# Recognising a Mixed Surface on an IS110 Family Transposase

The site on this IS110 family transposase from Erysipelotrichales posed a problem of mixed chemistry. Aromatic and aliphatic side chains lay beside lysines, aspartates and stretches of loop backbone. A binder had to cover the nonpolar groups without stranding their polar neighbours, which give up water when buried.

Target sequence: MEIVYPRSCGVDVHKSFIVAVICISESVKPKYIKKRFSTFNNQLIQFRDWLIENNCQNVCMESTGKYYIPVYNALEGHISNVVVANPKWVKAIKGEKDDNKDAKWIADLFKFGIVDPAISLKRISASSGIYPLSV

Starting binder, a 68-residue minibinder: QLDLEDLREMNEEERREFAEALRRFVRRNGRLTAEQLHDMVERFQRRHRVRITRDQVTELLEEVFRAQ

Here is the predicted structure of the unmutated complex.
């Protein structure tokens, strides 16, 4: 088996902010890029643009409740592979008390394809054949 | 629940044993799920009374997935 996503983003979602880590596994050692964004719309657009700037089309996020929804919506239609992970497996192997490392752990597991999605999310809005009449 | 902060980290012999267990599992099953990985880590920690860190798991997975 090989690394599935050479550019893999893990996202730890909170009510008012996210922590995002891109793992880049295309050279000798993986490289990690970390950034924090608030959940204001302009900040989530900056998160989307940051993913695009780093050529990352594979994103896995973990969220309690529904805080992932604004993040998912900001990426939909722009990022080709967005997964909401089942939080069960993220917490199953205990990490340090530092929240910043959860996003890295998500990115690491996601790059190997070791993710059980909590929700099977698809980009189907444009492909459903239902479009508004205006525009 | 094990208090992982009180347990020693696995030594090099234990690391090799766990790496081989992971290799056998992936060869036999062709896939590794998060649940299967968790079960393997948890059983190994309990059996040997050691902790396995997330960084150690990542390193082992890189070795296993690279050694096709």
């Amino acid at each position: 088996m090989e690394i599935v996503y050479p550019r893999s983003c893990g996202v730890d979602v909170h009510k008012s902010f996210i922590v995002a880590v891109i793992c880049i596994s295309e050279s000798v050692k993986p490289k990690y890029i970390k950034k924090r964004f608030s959940t204001f719309n302009n900040q989530l657009i900056q998160f989307r643009d940051w993913l695009i700037e780093n050529n990352c089309q594979n994103v896995c996020m973990e969220s309690t409740g529904k805080y992932y929804i604004p993040v998912y919506n900001a990426l939909e239609g722009h990022i080709s592979n967005v997964v909401v992970a089942n939080p069960k497996w993220v917490k199953a192997i205990k990490g340090e008390k530092d929240d910043n490392k959860d996003a890295k752990w998500i990115a690491d597991l996601f790059k190997f394809g070791i993710v059980d999605p909590a929700i099977s999310l698809k980009r189907i809005s444009a492909s459903s054949g239902i479009y508004p009449l205006s525009v | 629940q094990l208090d992982l902060e009180d347990l020693r980290e696995m030594n090099e012999e234990e690391r090799r044993e766990f790496a081989e267990a992971l290799r056998r599992f992936v060869r036999r099953n062709g896939r590794l799920t998060a649940e299967q990985l968790h079960d393997m880590v948890e059983r190994f920690q309990r059996r040997h009374r050691v902790r396995i860190t997330r960084d150690q798991v990542t390193e082992l997975l890189e070795e296993v997935f690279r050694a096709q």

All structures and outcomes described here were computed, not measured. At the start, the binder's second helix lay against the target's Trp89, Ala92 and Ile93, while its third ran past Trp105 and Phe112 to the target's N-terminus. Each variant was made from the working design, the best up to that point, and compared with it.

## Glu35Arg/Val57Ile

The Glu35Arg/Val57Ile variant was predicted to perform better than the starting binder. Glu35, in the second helix, had made no steady contact, whereas arginine lay against the target's Trp89. In the third helix, Ile57 kept valine's contact with the target's Trp105 and reached Ile93, which the binder's His38 now also touched. Arginine stacks well on aromatic rings and isoleucine adds nonpolar surface, so either could have helped. Both mutations entered the working design.

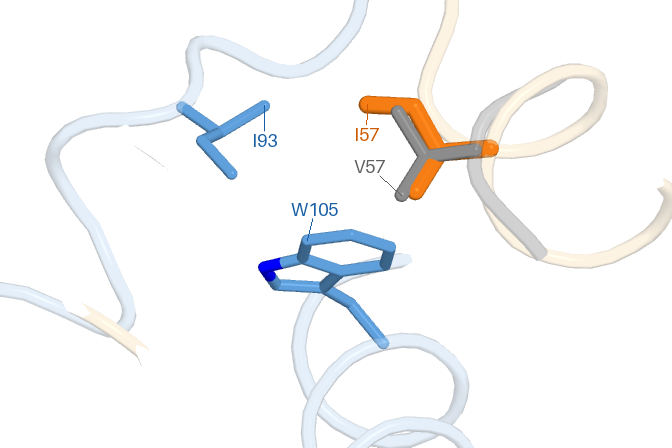
Val57Ile beside the target's Ile93 and Trp105, with the old side chain in gray, the new one in orange and target residues in blue. In every panel, a dashed line is a polar contact in that particular model; the text goes by what most predictions agree on, which may be fewer bonds.

## Arg54Leu

With Arg54Leu in the binder, predicted affinity fell. Arg54, in the third helix, had formed a salt bridge with the target's Asp102 and a hydrogen bond to the backbone of Ile93. Leucine still touched Trp105 and met Lys94 but could make neither polar bond, which probably explained the decline. Arginine was retained.

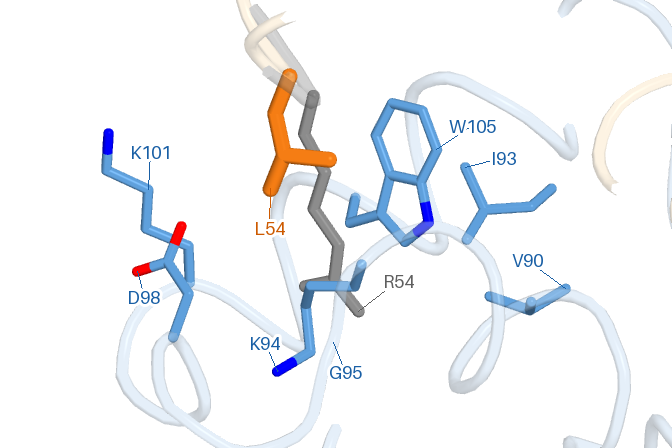
Arg54Leu among the target's Ile93, Lys94, Gly95 and Trp105.

## Thr58Ile

Computed affinity after Thr58Ile stood level with that of the working design. The threonine, in the third helix, had hydrogen-bonded to the target's Asp108. Isoleucine, similarly branched but lacking a hydroxyl, rested against Asp108 and Trp105. The added packing may have offset the lost bond, and the mutation was not adopted.

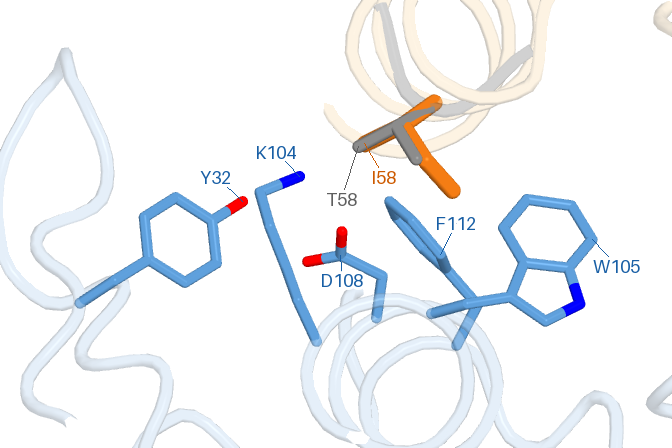
Thr58Ile near the target's Trp105 and Asp108.

## Leu32Ile/Phe65Leu

Modelling placed Leu32Ile/Phe65Leu level with the working design. Ile32, in a binder loop, preserved the contact with the target's Ile114. Leu65, late in the third helix, met the target's Met1, Glu2 and Phe112 as phenylalanine had. These similar nonpolar contacts were consistent with the neutral result, although the binder's Asp55 came near the like-charged target residue Glu96. Neither mutation was kept.

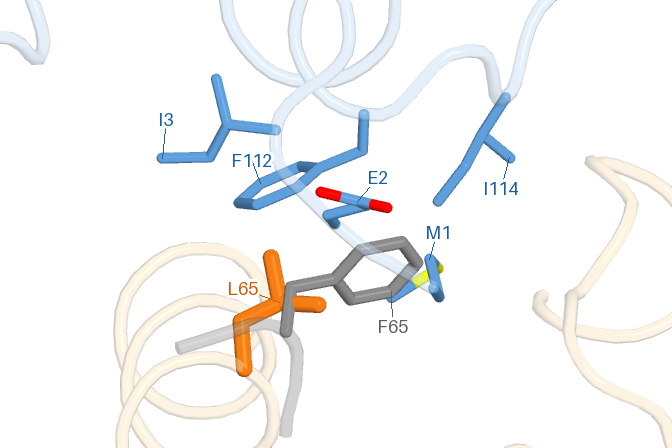
Phe65Leu beside the target's Met1, Glu2 and Phe112.

## Leu37Ile/Arg54Tyr

Against the target, Leu37Ile/Arg54Tyr was predicted to perform far worse than the working design. Position 37, in the second helix, lost its packing against the target's Ile93. Tyr54 hydrogen-bonded to the backbone of the target's Ala92 and Ile93 but had no charge to pair with Asp102. The binder's Leu32 and Leu61 also parted from the target's Ile114. The new bonds apparently could not repay these losses, though neither mutation could be blamed alone. The pair was discarded.

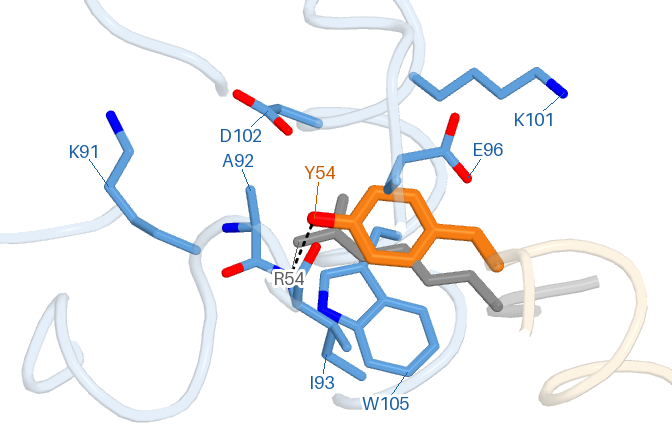
Arg54Tyr among the target's Ala92, Ile93, Glu96, Asp102 and Trp105.

## His38Arg/Phe65Tyr

When His38Arg/Phe65Tyr was introduced, predicted affinity held. Arg38 kept histidine's contacts with the target's Ala92 and Ile93 but not Trp89, and Tyr65 stayed on Met1 and Phe112 while leaving Glu2. The binder's Arg54 gained a hydrogen bond to the backbone of the target's Val90. Small gains and losses may have cancelled, and the working design was unchanged.

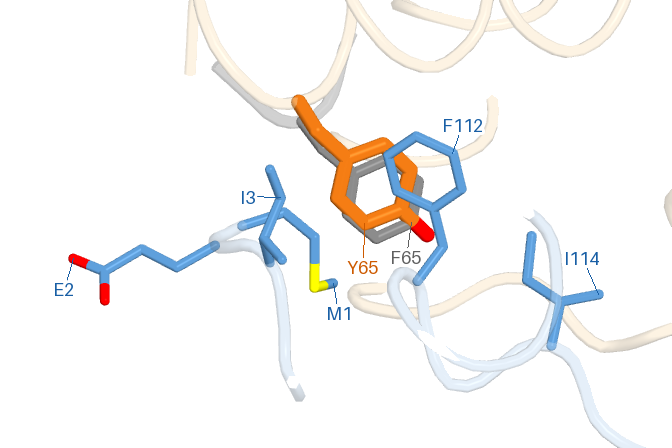
Phe65Tyr near the target's Met1, Glu2 and Phe112.

## Leu37Phe/His38Phe

Modelled affinity after Leu37Phe/His38Phe was about that of the working design. Phe38 kept histidine's partners and extended to the target's Trp105 and Leu109, a natural setting for an aromatic ring. Phe37 moved from the target's Ile93 to Ile114, which the binder's Leu32 ceased to touch. The larger rings may partly have redistributed the packing rather than improved it. Neither was carried forward.

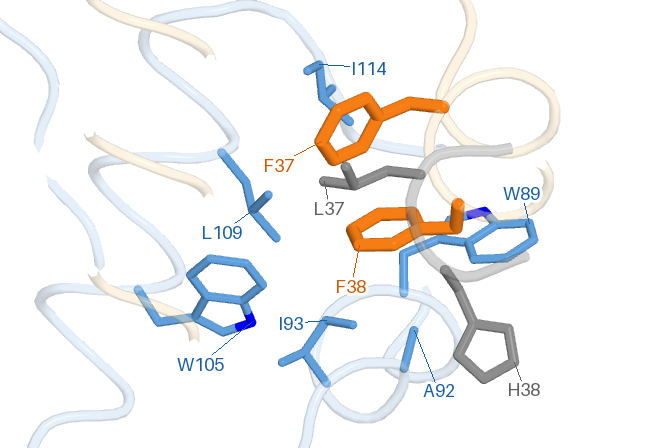
Leu37Phe and His38Phe against the target's Trp89, Ile93, Trp105, Leu109 and Ile114.

## Arg54Ile

The calculations put Arg54Ile below the working design. Isoleucine lay against the target's Lys94, Lys101 and Trp105, but arginine's bonds to Asp102 and the Ile93 backbone were gone. So was the neighbouring salt bridge between the binder's Asp55 and the target's Lys104. As with leucine, hydrocarbon seemed a poor substitute for a cationic hydrogen-bond donor, and Arg54 stayed.

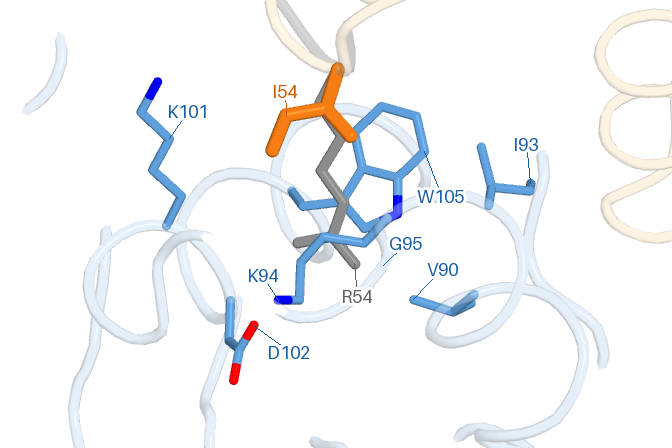
Arg54Ile among the target's Ile93, Lys94, Lys101, Asp102 and Trp105.

## Thr33Trp/Leu61Tyr

The Thr33Trp/Leu61Tyr variant was predicted to bind far more weakly than the working design. Thr33, in a binder loop, had only grazed the target, whereas tryptophan spread from Ile114 to Pro117. Tyr61 kept leucine's partners, the target's Phe112 and Ile114. New hydrogen bonds to the target's backbone appeared, but the binder's Leu32 lost Ile114 and its Phe65 lost Phe112. The added bulk may have displaced these neighbours, although the contacts did not fully explain so large a fall. Both mutations were dropped.

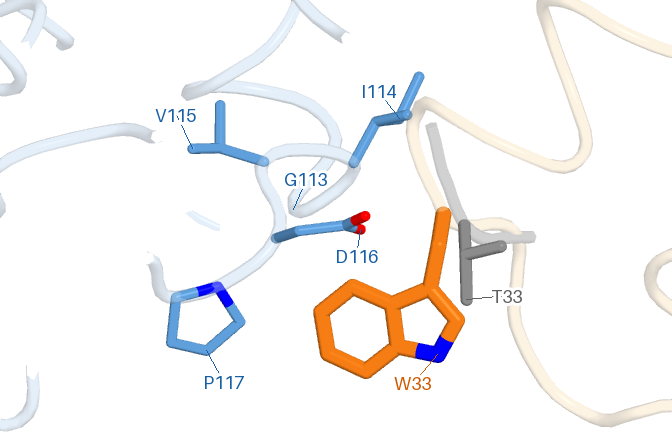
Thr33Trp along the target's Ile114, Val115, Asp116 and Pro117.

## Gln68Tyr

With Gln68Tyr in place, expected affinity held. Neither side chain made steady contact from the binder's C-terminus, so the ring presumably had little to contribute. Glutamine remained.

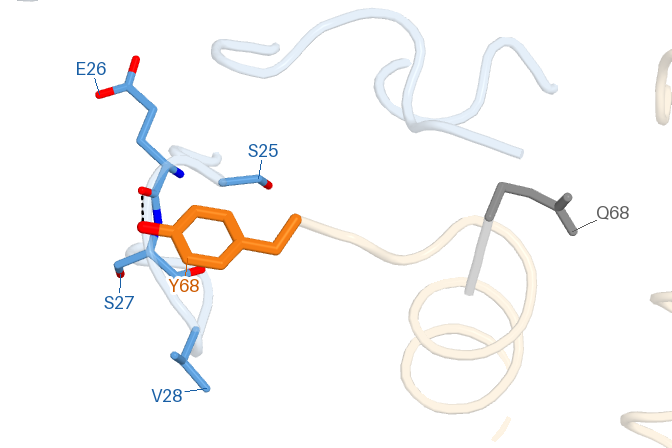
Gln68Tyr, with the old binder laid onto the new pose, and the target's Ser25, Glu26, Ser27 and Val28.

## Phe65Val

Predicted affinity after Phe65Val stood far above that of the working design. Valine touched the same target residues as phenylalanine: Met1, Glu2 and Phe112. Elsewhere, the binder's Val64 gained the target's Met1 and its Leu4 gained Lys94, while its Arg54 left Gly95 and its Ile57 left Ile93.

A short, branched side chain may have let the end of the helix sit closer to the target's N-terminus than the longer phenylalanine, leucine or tyrosine allowed. The contacts alone did not account for the size of the gain. Val65 joined Arg35 and Ile57 in the working design.

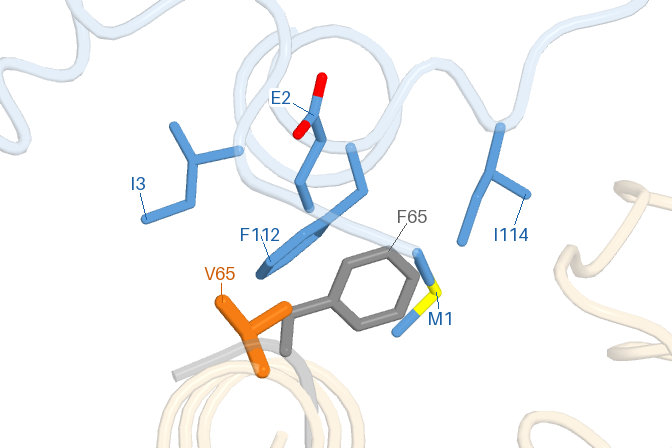
Phe65Val beside the target's Met1, Glu2 and Phe112.

## Arg51Ile

Modelling ranked Arg51Ile level with the working design. Arg51, in a binder loop, had only brushed the target's Gly95 and Glu96. Isoleucine settled against Gly95, and the binder's Arg54 gained a hydrogen bond to the backbone of the target's Lys94. Glycine offers little surface to bury, which may explain the lack of benefit. The mutation was not kept.

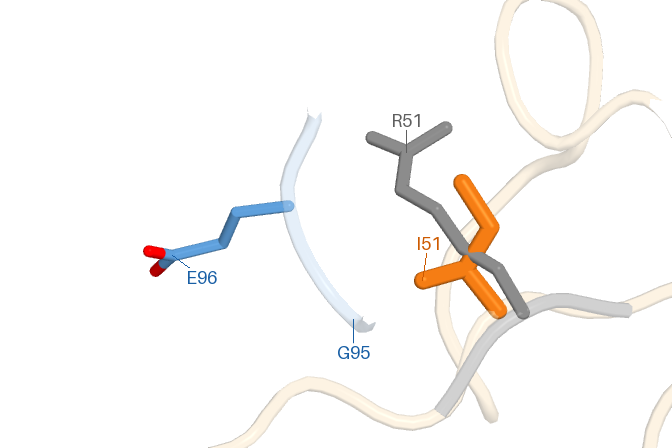
Arg51Ile next to the target's Gly95 and Glu96.

## Glu62Trp

Against the target, the Glu62Trp variant was predicted to perform worse than the working design. Glu62, in the third helix, had lain against the target's Pro30 and Phe112 while forming a salt bridge with Lys111. Tryptophan kept that packing and added Ile3 and Ser25, but gave up the charge pair. The wider coverage apparently did not compensate, and glutamate stayed.

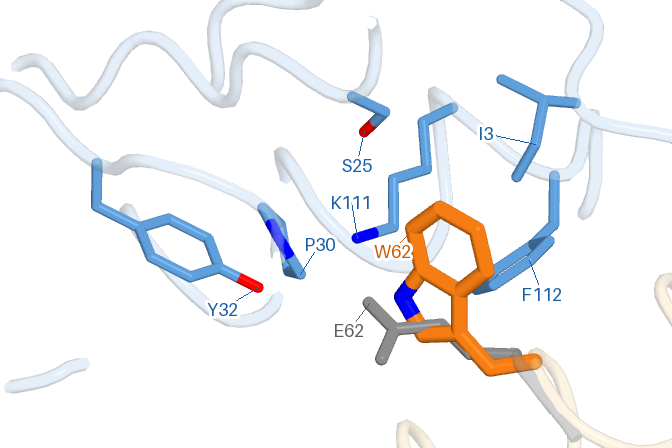
Glu62Trp among the target's Ile3, Ser25, Pro30, Lys111 and Phe112.

## Glu62Asp/Val65Leu

When Glu62Asp/Val65Leu was introduced, computed affinity fell steeply. Aspartate preserved the salt bridge to the target's Lys111 but, being shorter, no longer touched Pro30 or Phe112. Leu65 lost the target's Glu2, and the binder's Val64 lost Met1. Lengthening position 65 may have undone valine's advantage while shortening position 62 removed useful packing. Their shares could not be separated, and neither was adopted.

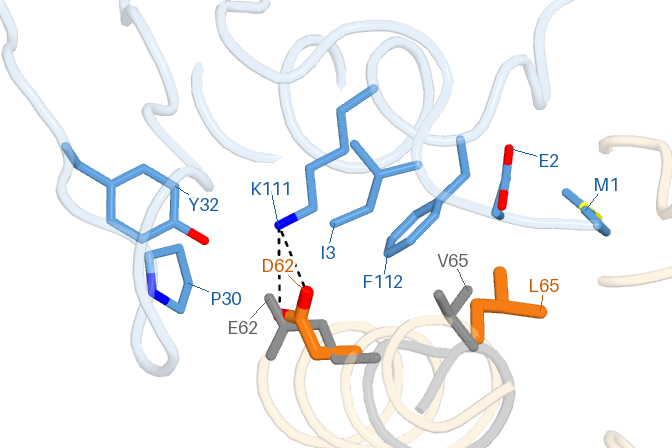
Glu62Asp and Val65Leu near the target's Met1, Glu2, Pro30, Lys111 and Phe112.

## Arg54Val/Glu62Leu

Modelled affinity after Arg54Val/Glu62Leu stood below that of the working design. Arg54 had by then been pairing with the target's Asp99 as well as Asp102, whereas valine merely touched Ala92, Glu96 and Trp105. Leu62 kept the target's Phe112 but lost Pro30 and the salt bridge to Lys111. Removing charge pairs at both positions was a plausible cause, though packing also shifted elsewhere. The pair was set aside.

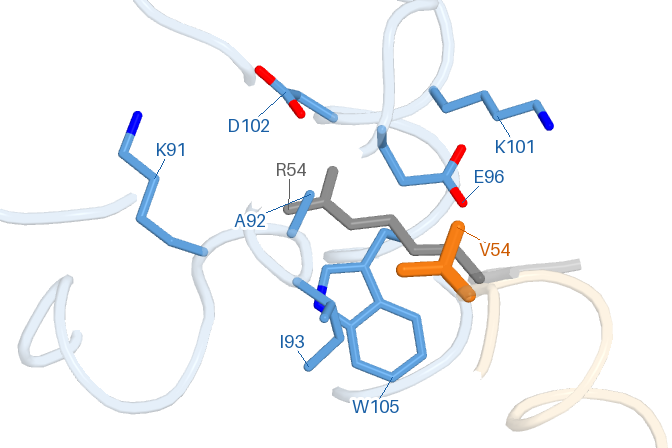
Arg54Val among the target's Ala92, Glu96, Asp102 and Trp105.

## Ile57Leu/Thr58Tyr

The calculations placed Ile57Leu/Thr58Tyr far below the working design. Leu57 stayed on the target's Trp105. Tyr58 exchanged threonine's hydrogen bond to Asp108 for one to Lys111 and spread onto Pro30 and Phe112. Meanwhile, the binder's Glu62 lost the target's Pro30, and its Asp55 lost the salt bridge to Lys104. Since isoleucine had been tolerated at position 58 without the Asp108 bond, crowding by the ring seemed a likelier cause, although Leu57 may have contributed. Neither mutation was retained.

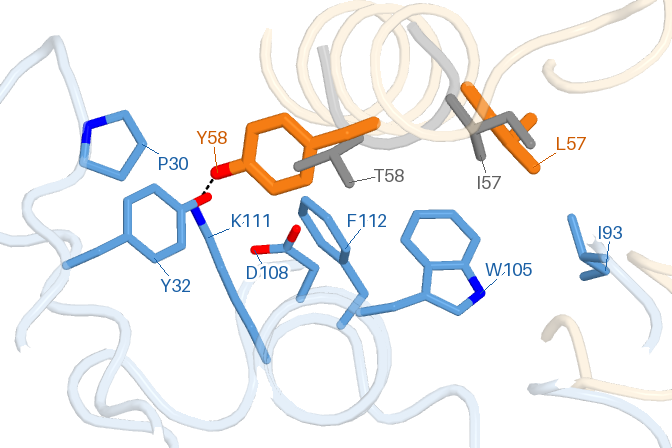
Ile57Leu and Thr58Tyr near the target's Pro30, Trp105, Asp108, Lys111 and Phe112.

## Glu5Asp

The Glu5Asp variant was predicted to perform on par with the working design. Glu5, in the binder's N-terminal loop, had touched the target's Lys97, while the shorter aspartate made no steady contact. That interaction appeared dispensable, and the working design was left as it was.

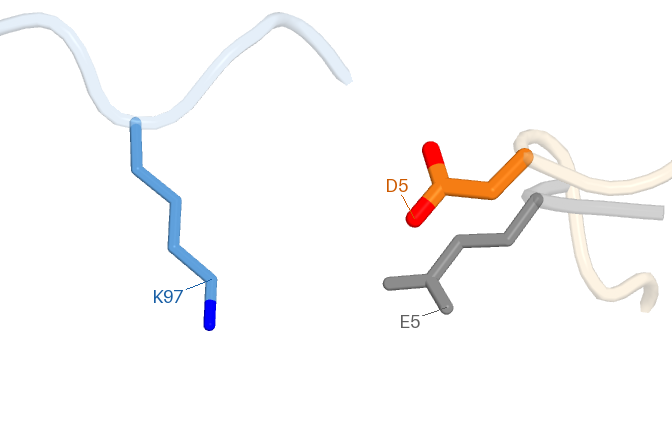
Glu5Asp and the target's Lys97.

## The Final Design

The best design overall carried Glu35Arg/Val57Ile/Phe65Val. It was predicted to bind far better than the starting binder, with a confidently modelled interface.

Final sequence: QLDLEDLREMNEEERREFAEALRRFVRRNGRLTARQLHDMVERFQRRHRVRITRDQITELLEEVVRAQ

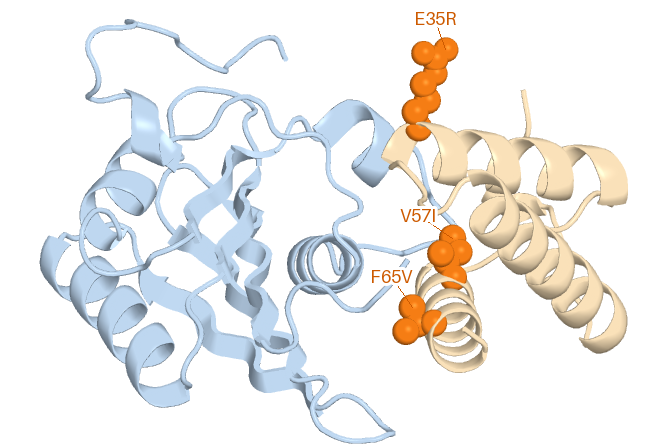
The whole final complex, with the target in pale blue, the binder in pale orange and side chains that differ from the start as orange spheres.

## What This Target Wants

The predictions favoured a third helix that combined well-placed charges with compact nonpolar side chains. Binder position 54 called for arginine, which reached the target's Asp99, Asp102 and Ile93 backbone. Position 62 was best served by glutamate, which paired with the target's Lys111 while covering Pro30 and Phe112. Valine at position 65, against the target's N-terminus and Phe112, gave the clearest predicted gain.

Binder residues Arg35 and Ile57, against the target's Trp89 and Trp105, were favoured as a pair. The binder's Leu32 and Leu61 covered the target's Ile114, its Leu37 and His38 covered Ile93, and its Asp55 paired with Lys104. Position 58 accepted threonine or isoleucine, while the changes tried at positions 5, 51 and 68 made little difference.

The predictions argued against uncharged residues at binder positions 54 and 62 and against side chains longer than valine at 65. They also cast doubt on large aromatics at 33, 58 and 61 and on aspartate at 62, though each was tried only alongside another mutation. On this surface, touching more of the target was no assurance of better predicted binding, particularly when it cost a charge pair or a neighbour's packing.